The starting design is a 92-residue minibinder that rests its strands and a long loop against a PadR family transcriptional regulator from Halobacteria.

Target sequence: MDDLTGFQRDLLYVIAGADQPSGQTVKAEIESYYRSDINHGRLYPNLDTLVNKGLVDKGQHDRRTNYYEISDDGRRSIDERQQWEQQYV

Starting binder: SYVKETFKADEISDGNDASLEVDDLTVYLFEEDGERSFVLVHKKTGKAVERKIEEGETIYVTFQGYQVKVTKDENGNVTVEVADSNDPIFLQ

Structure prediction before any mutation:
């Protein structure tokens, strides 16, 4: 978690709370929270970073349409962050 | 090297997205507000470029050592062709 940007952390939380979201679903959820548009050129590289770090798994329905799913490492990273945050909030 | 893939309109519509991965290049395809777009992402640099594509249009992009050709047909289907800089197929 400490090696993620705030945007990457927010993406990780959205994916953890969703049921195998597409990239479009993740985009819509994060835009709802931010109340502003996020372009795809920012979205996709940051999703790729989460996949490359092993925090998110990327899969495909019917070999074509993408979905994302939190990994065990991703879930652990969220739990560790929340435990740390409770010292201050 | 050369890769060609066609995505049907319904695979990249209605909140769906799809991608084609060729070495360090990923091509994302999606639709937003009735407009078809694609995004090229280089996995190692994190660089990205986005383009909109209209029916009957063919777009050529040189990106991070790749040549990419994207064609949208009259039915909304999108064909993506990717070649590295050593393949002259797009130099015509």
């Amino acid at each position: 978690m400490d090696d993620l940007t705030g945007f990457q952390r927010d993406l990780l939380y959205v994916i953890a709370g969703a049921d195998q979201p597409s990239g479009q679903t993740v985009k819509a959820e994060i835009e709802s929270y931010y109340r502003s548009d996020i372009n795809h050129g920012r979205l996709y590289p940051n999703l790729d970073t989460l996949v490359n770090k092993g925090l998110v798994d990327k899969g495909q329905h019917d070999r074509r349409t993408n979905y994302y799913e939190i990994s065990d490492d991703g879930r652990r990273s969220i739990d560790e962050r929340q435990q740390w945050e409770q010292q201050y909030v | 090297s050369y890769v060609k893939e066609t995505f049907k309109a319904d695979e990249i519509s209605d909140g769906n997205d799809a991608s084609l991965e060729v070495d360090d290049l990923t091509v994302y395809l999606f639709e937003e507000d009735g407009e078809r777009s694609f995004v090229l992402v280089h996995k190692k640099t994190g660089k990205a470029v986005e383009r909109k594509i209209e029916e009957g249009e063919t777009i050529y992009v040189t990106f991070q050592g790749y040549q990419v050709k994207v064609t949208k047909d009259e039915n909304g289907n999108v064909t993506v062709e990717v070649a590295d800089s050593n393949d002259p197929i797009f130099l015509q």

All structures and binding effects here are inferred by computation, not observed. Target residues are always labelled as such, and all others are the binder's.

D17 reaches from the loop to target G23, Q24, Y44 and N66. Y28, F30 and V39 gather around target Y44, while E5, T6, F7 and E11 meet target R64. Each variant is compared with the baseline, the best design so far.

## Variant 1

Problem: What does V41→F + A48→Y do?

Solution: It is predicted to weaken binding and is dropped. The rings reach only the original partners, target P45 and G41 respectively, while V39 loses target Y44. The added bulk may disturb the fit.

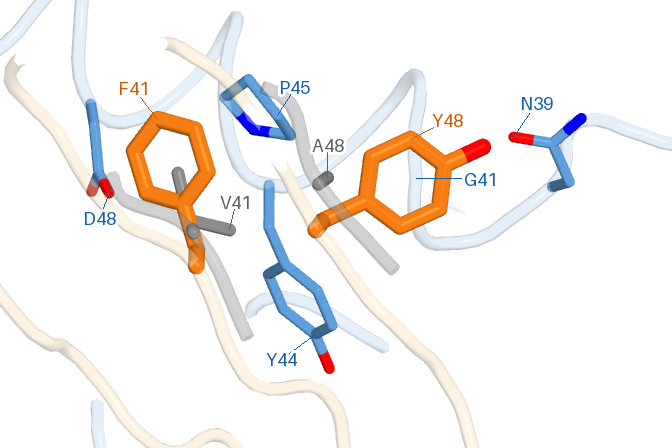
V41→F + A48→Y near target G41 and P45, with old side chains gray, new ones orange and target residues blue. Each close-up shows one of several predicted models, with close polar atoms joined by dashes; some don't hold up in repeat predictions, and the text doesn't count them.

## Variant 2

Problem: How does D17→A fare?

Solution: Predicted binding is much weaker, so aspartate stays. Alanine keeps the backbone pairing with target N66 but loses hydrogen bonds to target G23 and Y44 and contact with target Q24. S19, E31 and V39 also lose contacts, suggesting that D17 anchors its surroundings.

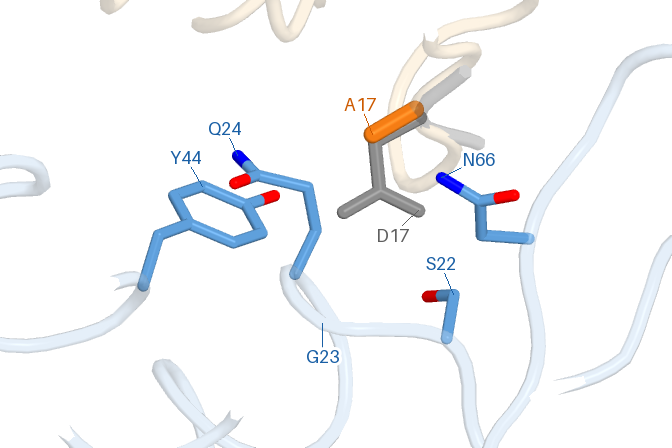
D17→A beside target G23, Q24, Y44 and N66.

## Variant 3

Problem: What follows from F30→A?

Solution: Predicted binding hardly changes, and the baseline stands. The third-strand ring touches target Q24, H40 and Y44, whereas alanine reaches only target H40. That extra packing appears dispensable.

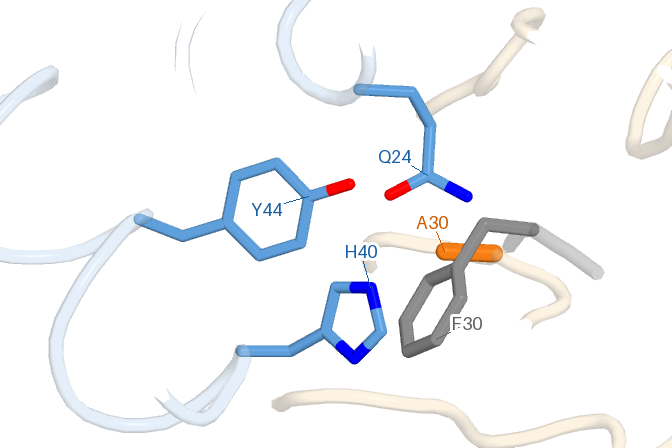
F30→A facing target Q24, H40 and Y44.

## Variant 4

Problem: What is the effect of S13→T?

Solution: The variant is more likely to bind, by the model, and becomes the baseline. Neither residue at this loop position touches the target consistently, so contacts do not explain the gain.

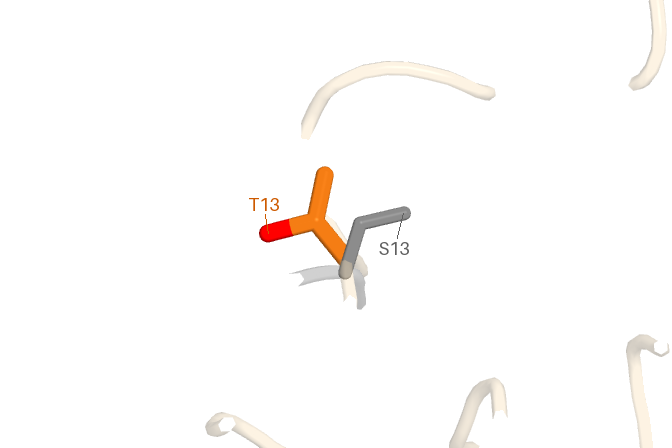
S13→T, with no target residue near enough to show.

## Variant 5

Problem: How does F30→M + V39→L compare?

Solution: Predicted binding is about the same, and neither substitution is kept. Methionine gives up target Q24, while leucine on the next strand adds target H40 and G41. Gains and losses may offset each other.

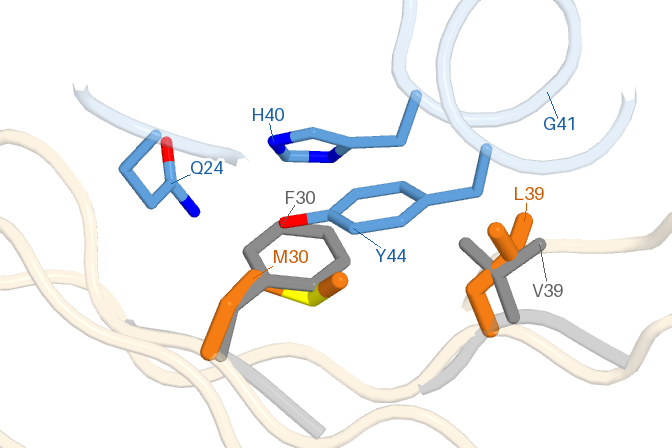
F30→M + V39→L near target Q24, H40, G41 and Y44.

## Variant 6

Problem: What happens with T6→D + Y28→L?

Solution: The pair is computed to be highly unfavorable and is discarded. Position 6 keeps its backbone bond to target R64. Leucine still touches target Y44 but, lacking a hydroxyl, forfeits hydrogen bonds to target D48 and K58. That is a plausible cause, though neither substitution is tested alone.

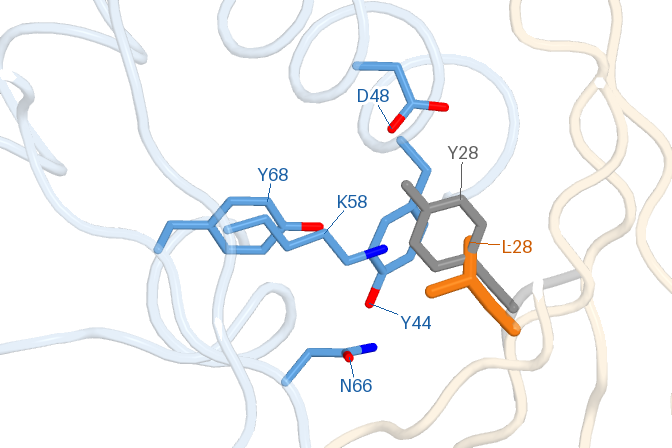
Y28→L beside target Y44, D48 and K58.

## Variant 7

Problem: What does E5→L do?

Solution: It leaves predicted binding essentially unchanged and is not adopted. Leucine removes a first-strand salt bridge to target R64, which seems to contribute little.

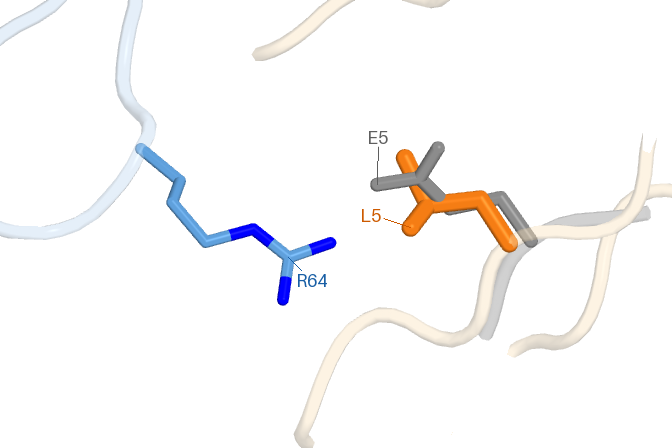
E5→L near target R64.

## Variant 8

Problem: How does D17→S fare?

Solution: By the model, this variant is far less likely to bind, so D17 remains. Serine preserves hydrogen bonds with target Y44 and N66 but loses target G23 and Q24. As with alanine, the side chain is probably too short to replace the carboxylate.

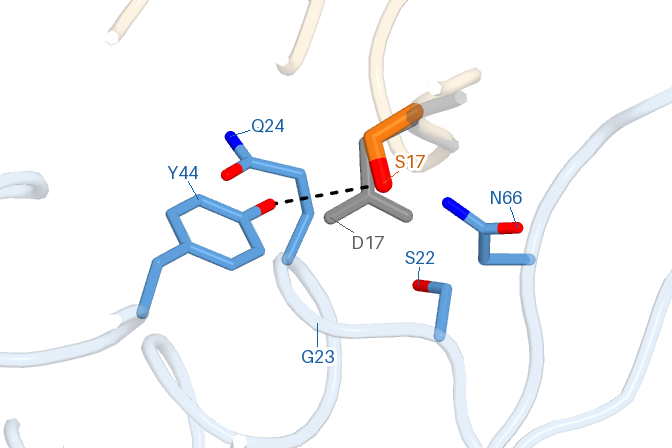
D17→S beside target G23, Q24, Y44 and N66.

## Variant 9

Problem: What comes of N16→P + D23→G?

Solution: Predicted binding is weaker, and the baseline holds. Proline trades contact with target T65 for a backbone hydrogen bond to target Q24, while position 23 has no lasting contact either way. Proline stiffens a loop and glycine loosens one, so either could be responsible.

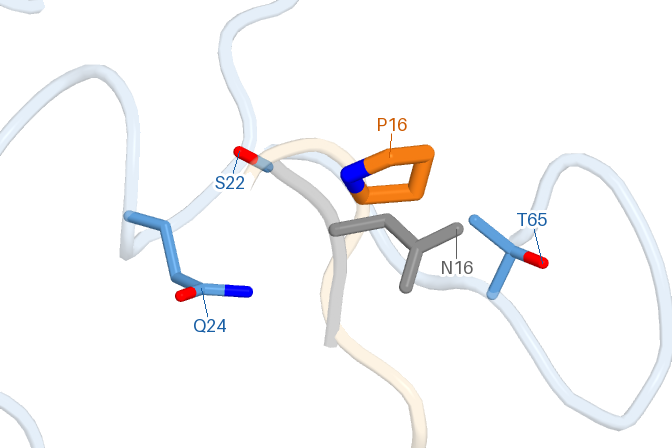
N16→P near target S22, Q24 and T65.

## Variant 10

Problem: What is the effect of A48→E?

Solution: It is computed to be roughly neutral, and alanine stays. The longer side chain reaches from the fifth strand to target P45 as well as target G41, without evident benefit.

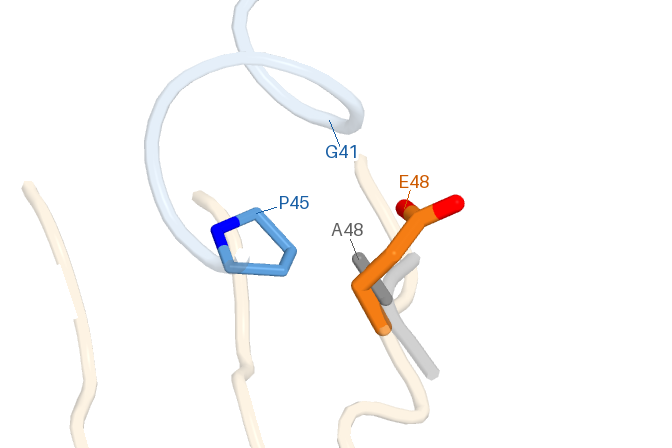
A48→E facing target G41 and P45.

## Variant 11

Problem: How does N16→P + L91→V compare?

Solution: The pair is predicted to weaken binding greatly and is dropped. Proline retains target T65 and gains a backbone bond to target Q24, but S19 loses target K58. Position 91 makes no persistent contact. These shifts hardly explain so large a loss, although proline may strain the loop beside D17.

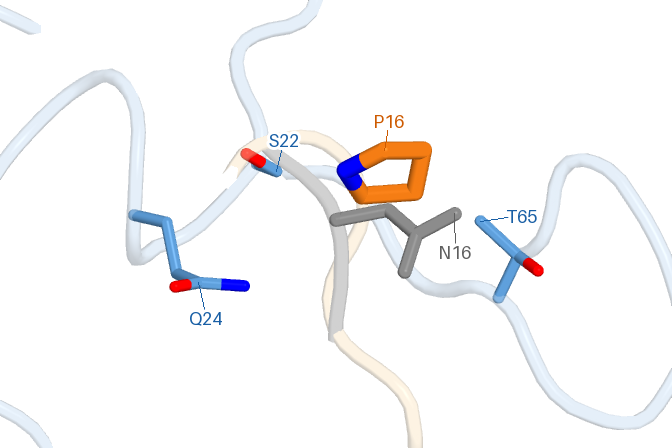
N16→P alongside target S22, Q24 and T65.

## Variant 12

Problem: What follows from F30→H?

Solution: Predicted binding stays about level, and phenylalanine remains. Histidine hydrogen-bonds to target H40 but releases target Q24 and Y44, again suggesting a tolerant position.

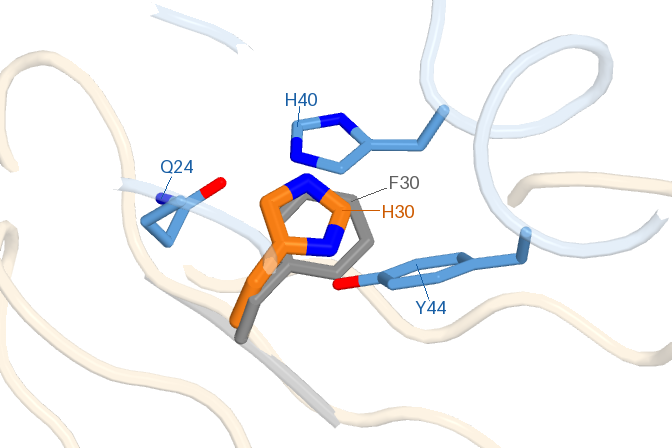
F30→H near target Q24, H40 and Y44.

## Variant 13

Problem: What happens with F7→Y + E54→A?

Solution: Predicted binding is stronger, and both substitutions carry forward. Tyrosine lies against target R64 as phenylalanine does, and loop position 54 has no regular partner before or after. D17 adds packing against target G23, but the contacts cannot assign credit to either substitution.

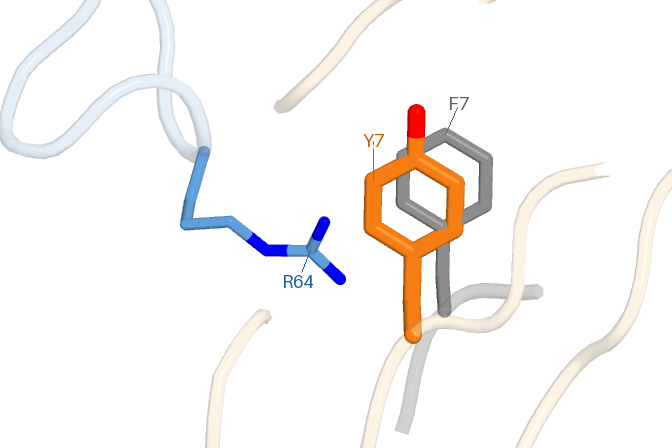
F7→Y beside target R64.

## Variant 14

Problem: What does Y28→E do?

Solution: It is computed to be unfavorable, so tyrosine stays. Glutamate keeps touching target Y44, forms a salt bridge with target K58 and hydrogen-bonds to target N66. However, a nearby like charge replaces the hydrogen bond to target D48, and this probably outweighs the gains.

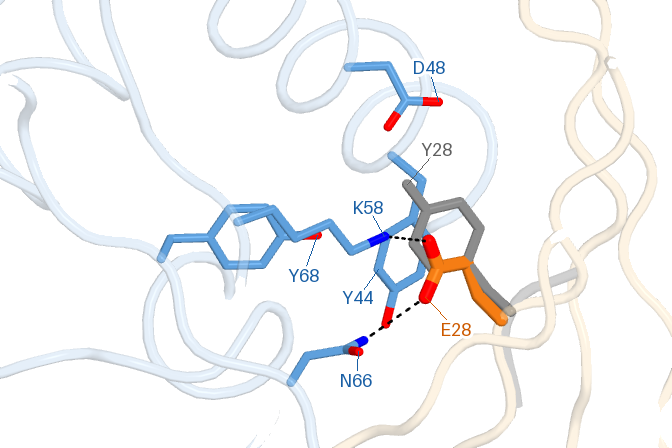
Y28→E among target Y44, D48, K58 and N66.

## Variant 15

Problem: How does T6→I fare?

Solution: The variant is about as likely to bind, by the model, and is not kept. Position 6 bonds to target R64 through its backbone, which isoleucine also supplies.

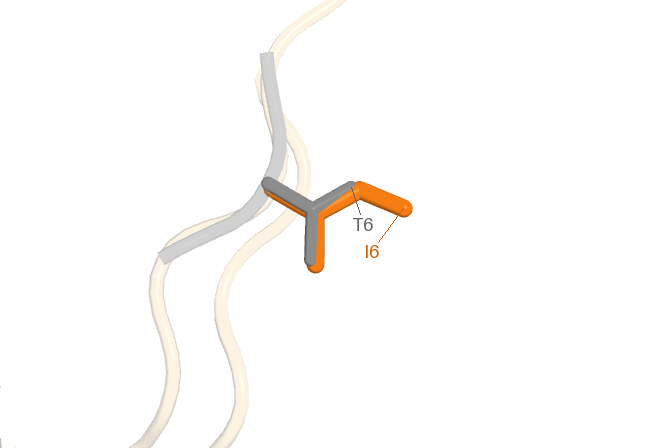
T6→I, with no target residue near enough to show.

## Variant 16

Problem: What comes of E11→A + A48→L?

Solution: Predicted binding is far weaker, and both are discarded. Alanine meets target R63 and T65 but loses the salt bridge to target R64, whose bond to T6 also disappears. Leucine adds target P45, as glutamate does harmlessly there. Suspicion therefore falls on E11→A, though it is not isolated.

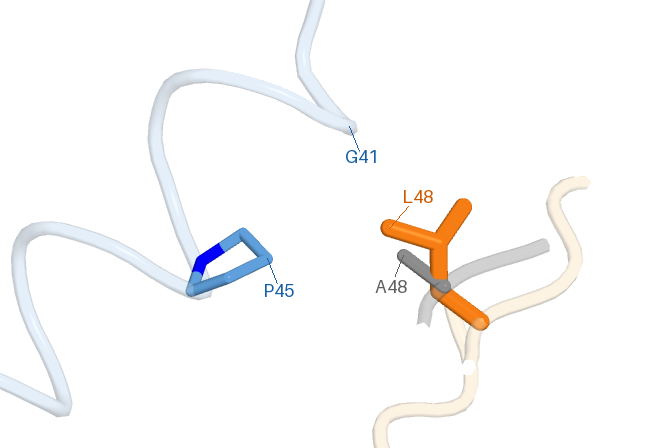
A48→L facing target G41 and P45.

## Variant 17

Problem: What is the effect of T26→N?

Solution: It is predicted to strengthen binding and joins the baseline. Threonine only grazes target D48 and K58 from the third strand, whereas asparagine hydrogen-bonds to target D48. Its neutral amide likely suits that acid. V41 also gains target Y44, and the K43 backbone bonds to target N52, although E21 loses a salt bridge to target K58.

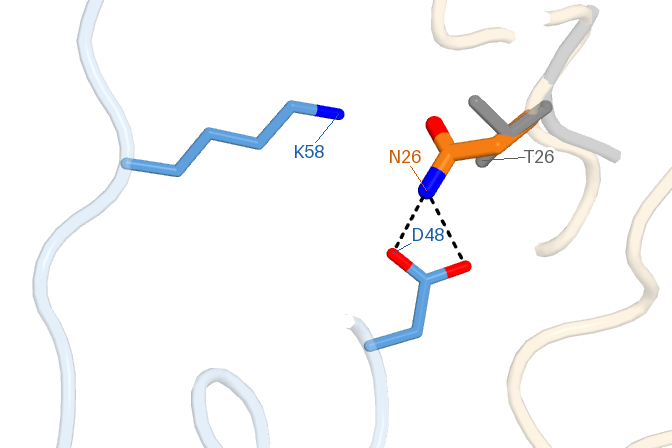
T26→N beside target D48 and K58.

## The resulting design

The best design overall carries F7→Y + S13→T + T26→N + E54→A, and its predicted binding is much stronger than the starting design's, with a confidently modelled interface.

Final binder: SYVKETYKADEITDGNDASLEVDDLNVYLFEEDGERSFVLVHKKTGKAVERKIAEGETIYVTFQGYQVKVTKDENGNVTVEVADSNDPIFLQ

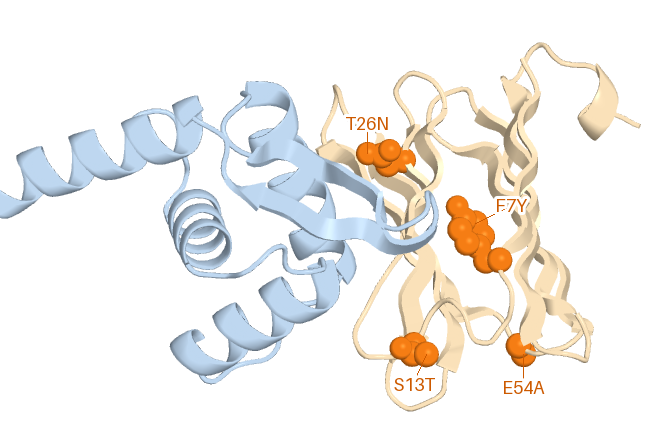
The final complex, with the target pale blue, the binder pale orange and changed side chains as orange spheres.

The predictions favor aspartate at position 17, bonded to the backbone of target G23 and Q24 and to target Y44. Facing target D48, they favor neutral hydrogen-bond donors: asparagine at 26 and tyrosine at 28, which also meets target Y44 and K58. Around target R64, the best design has an aromatic ring at 7 and glutamate at 11, though the evidence for both comes from paired substitutions. Threonine at 13 helps without touching the target steadily, while positions 5, 6 and 30 tolerate the single substitutions tried.

The predictions argue against shortening residue 17 or placing an acid at 28. Less certainly, because these come only in pairs, they also disfavor leucine at 28, proline at 16, alanine at 11, and bulky rings at 41 and 48 together.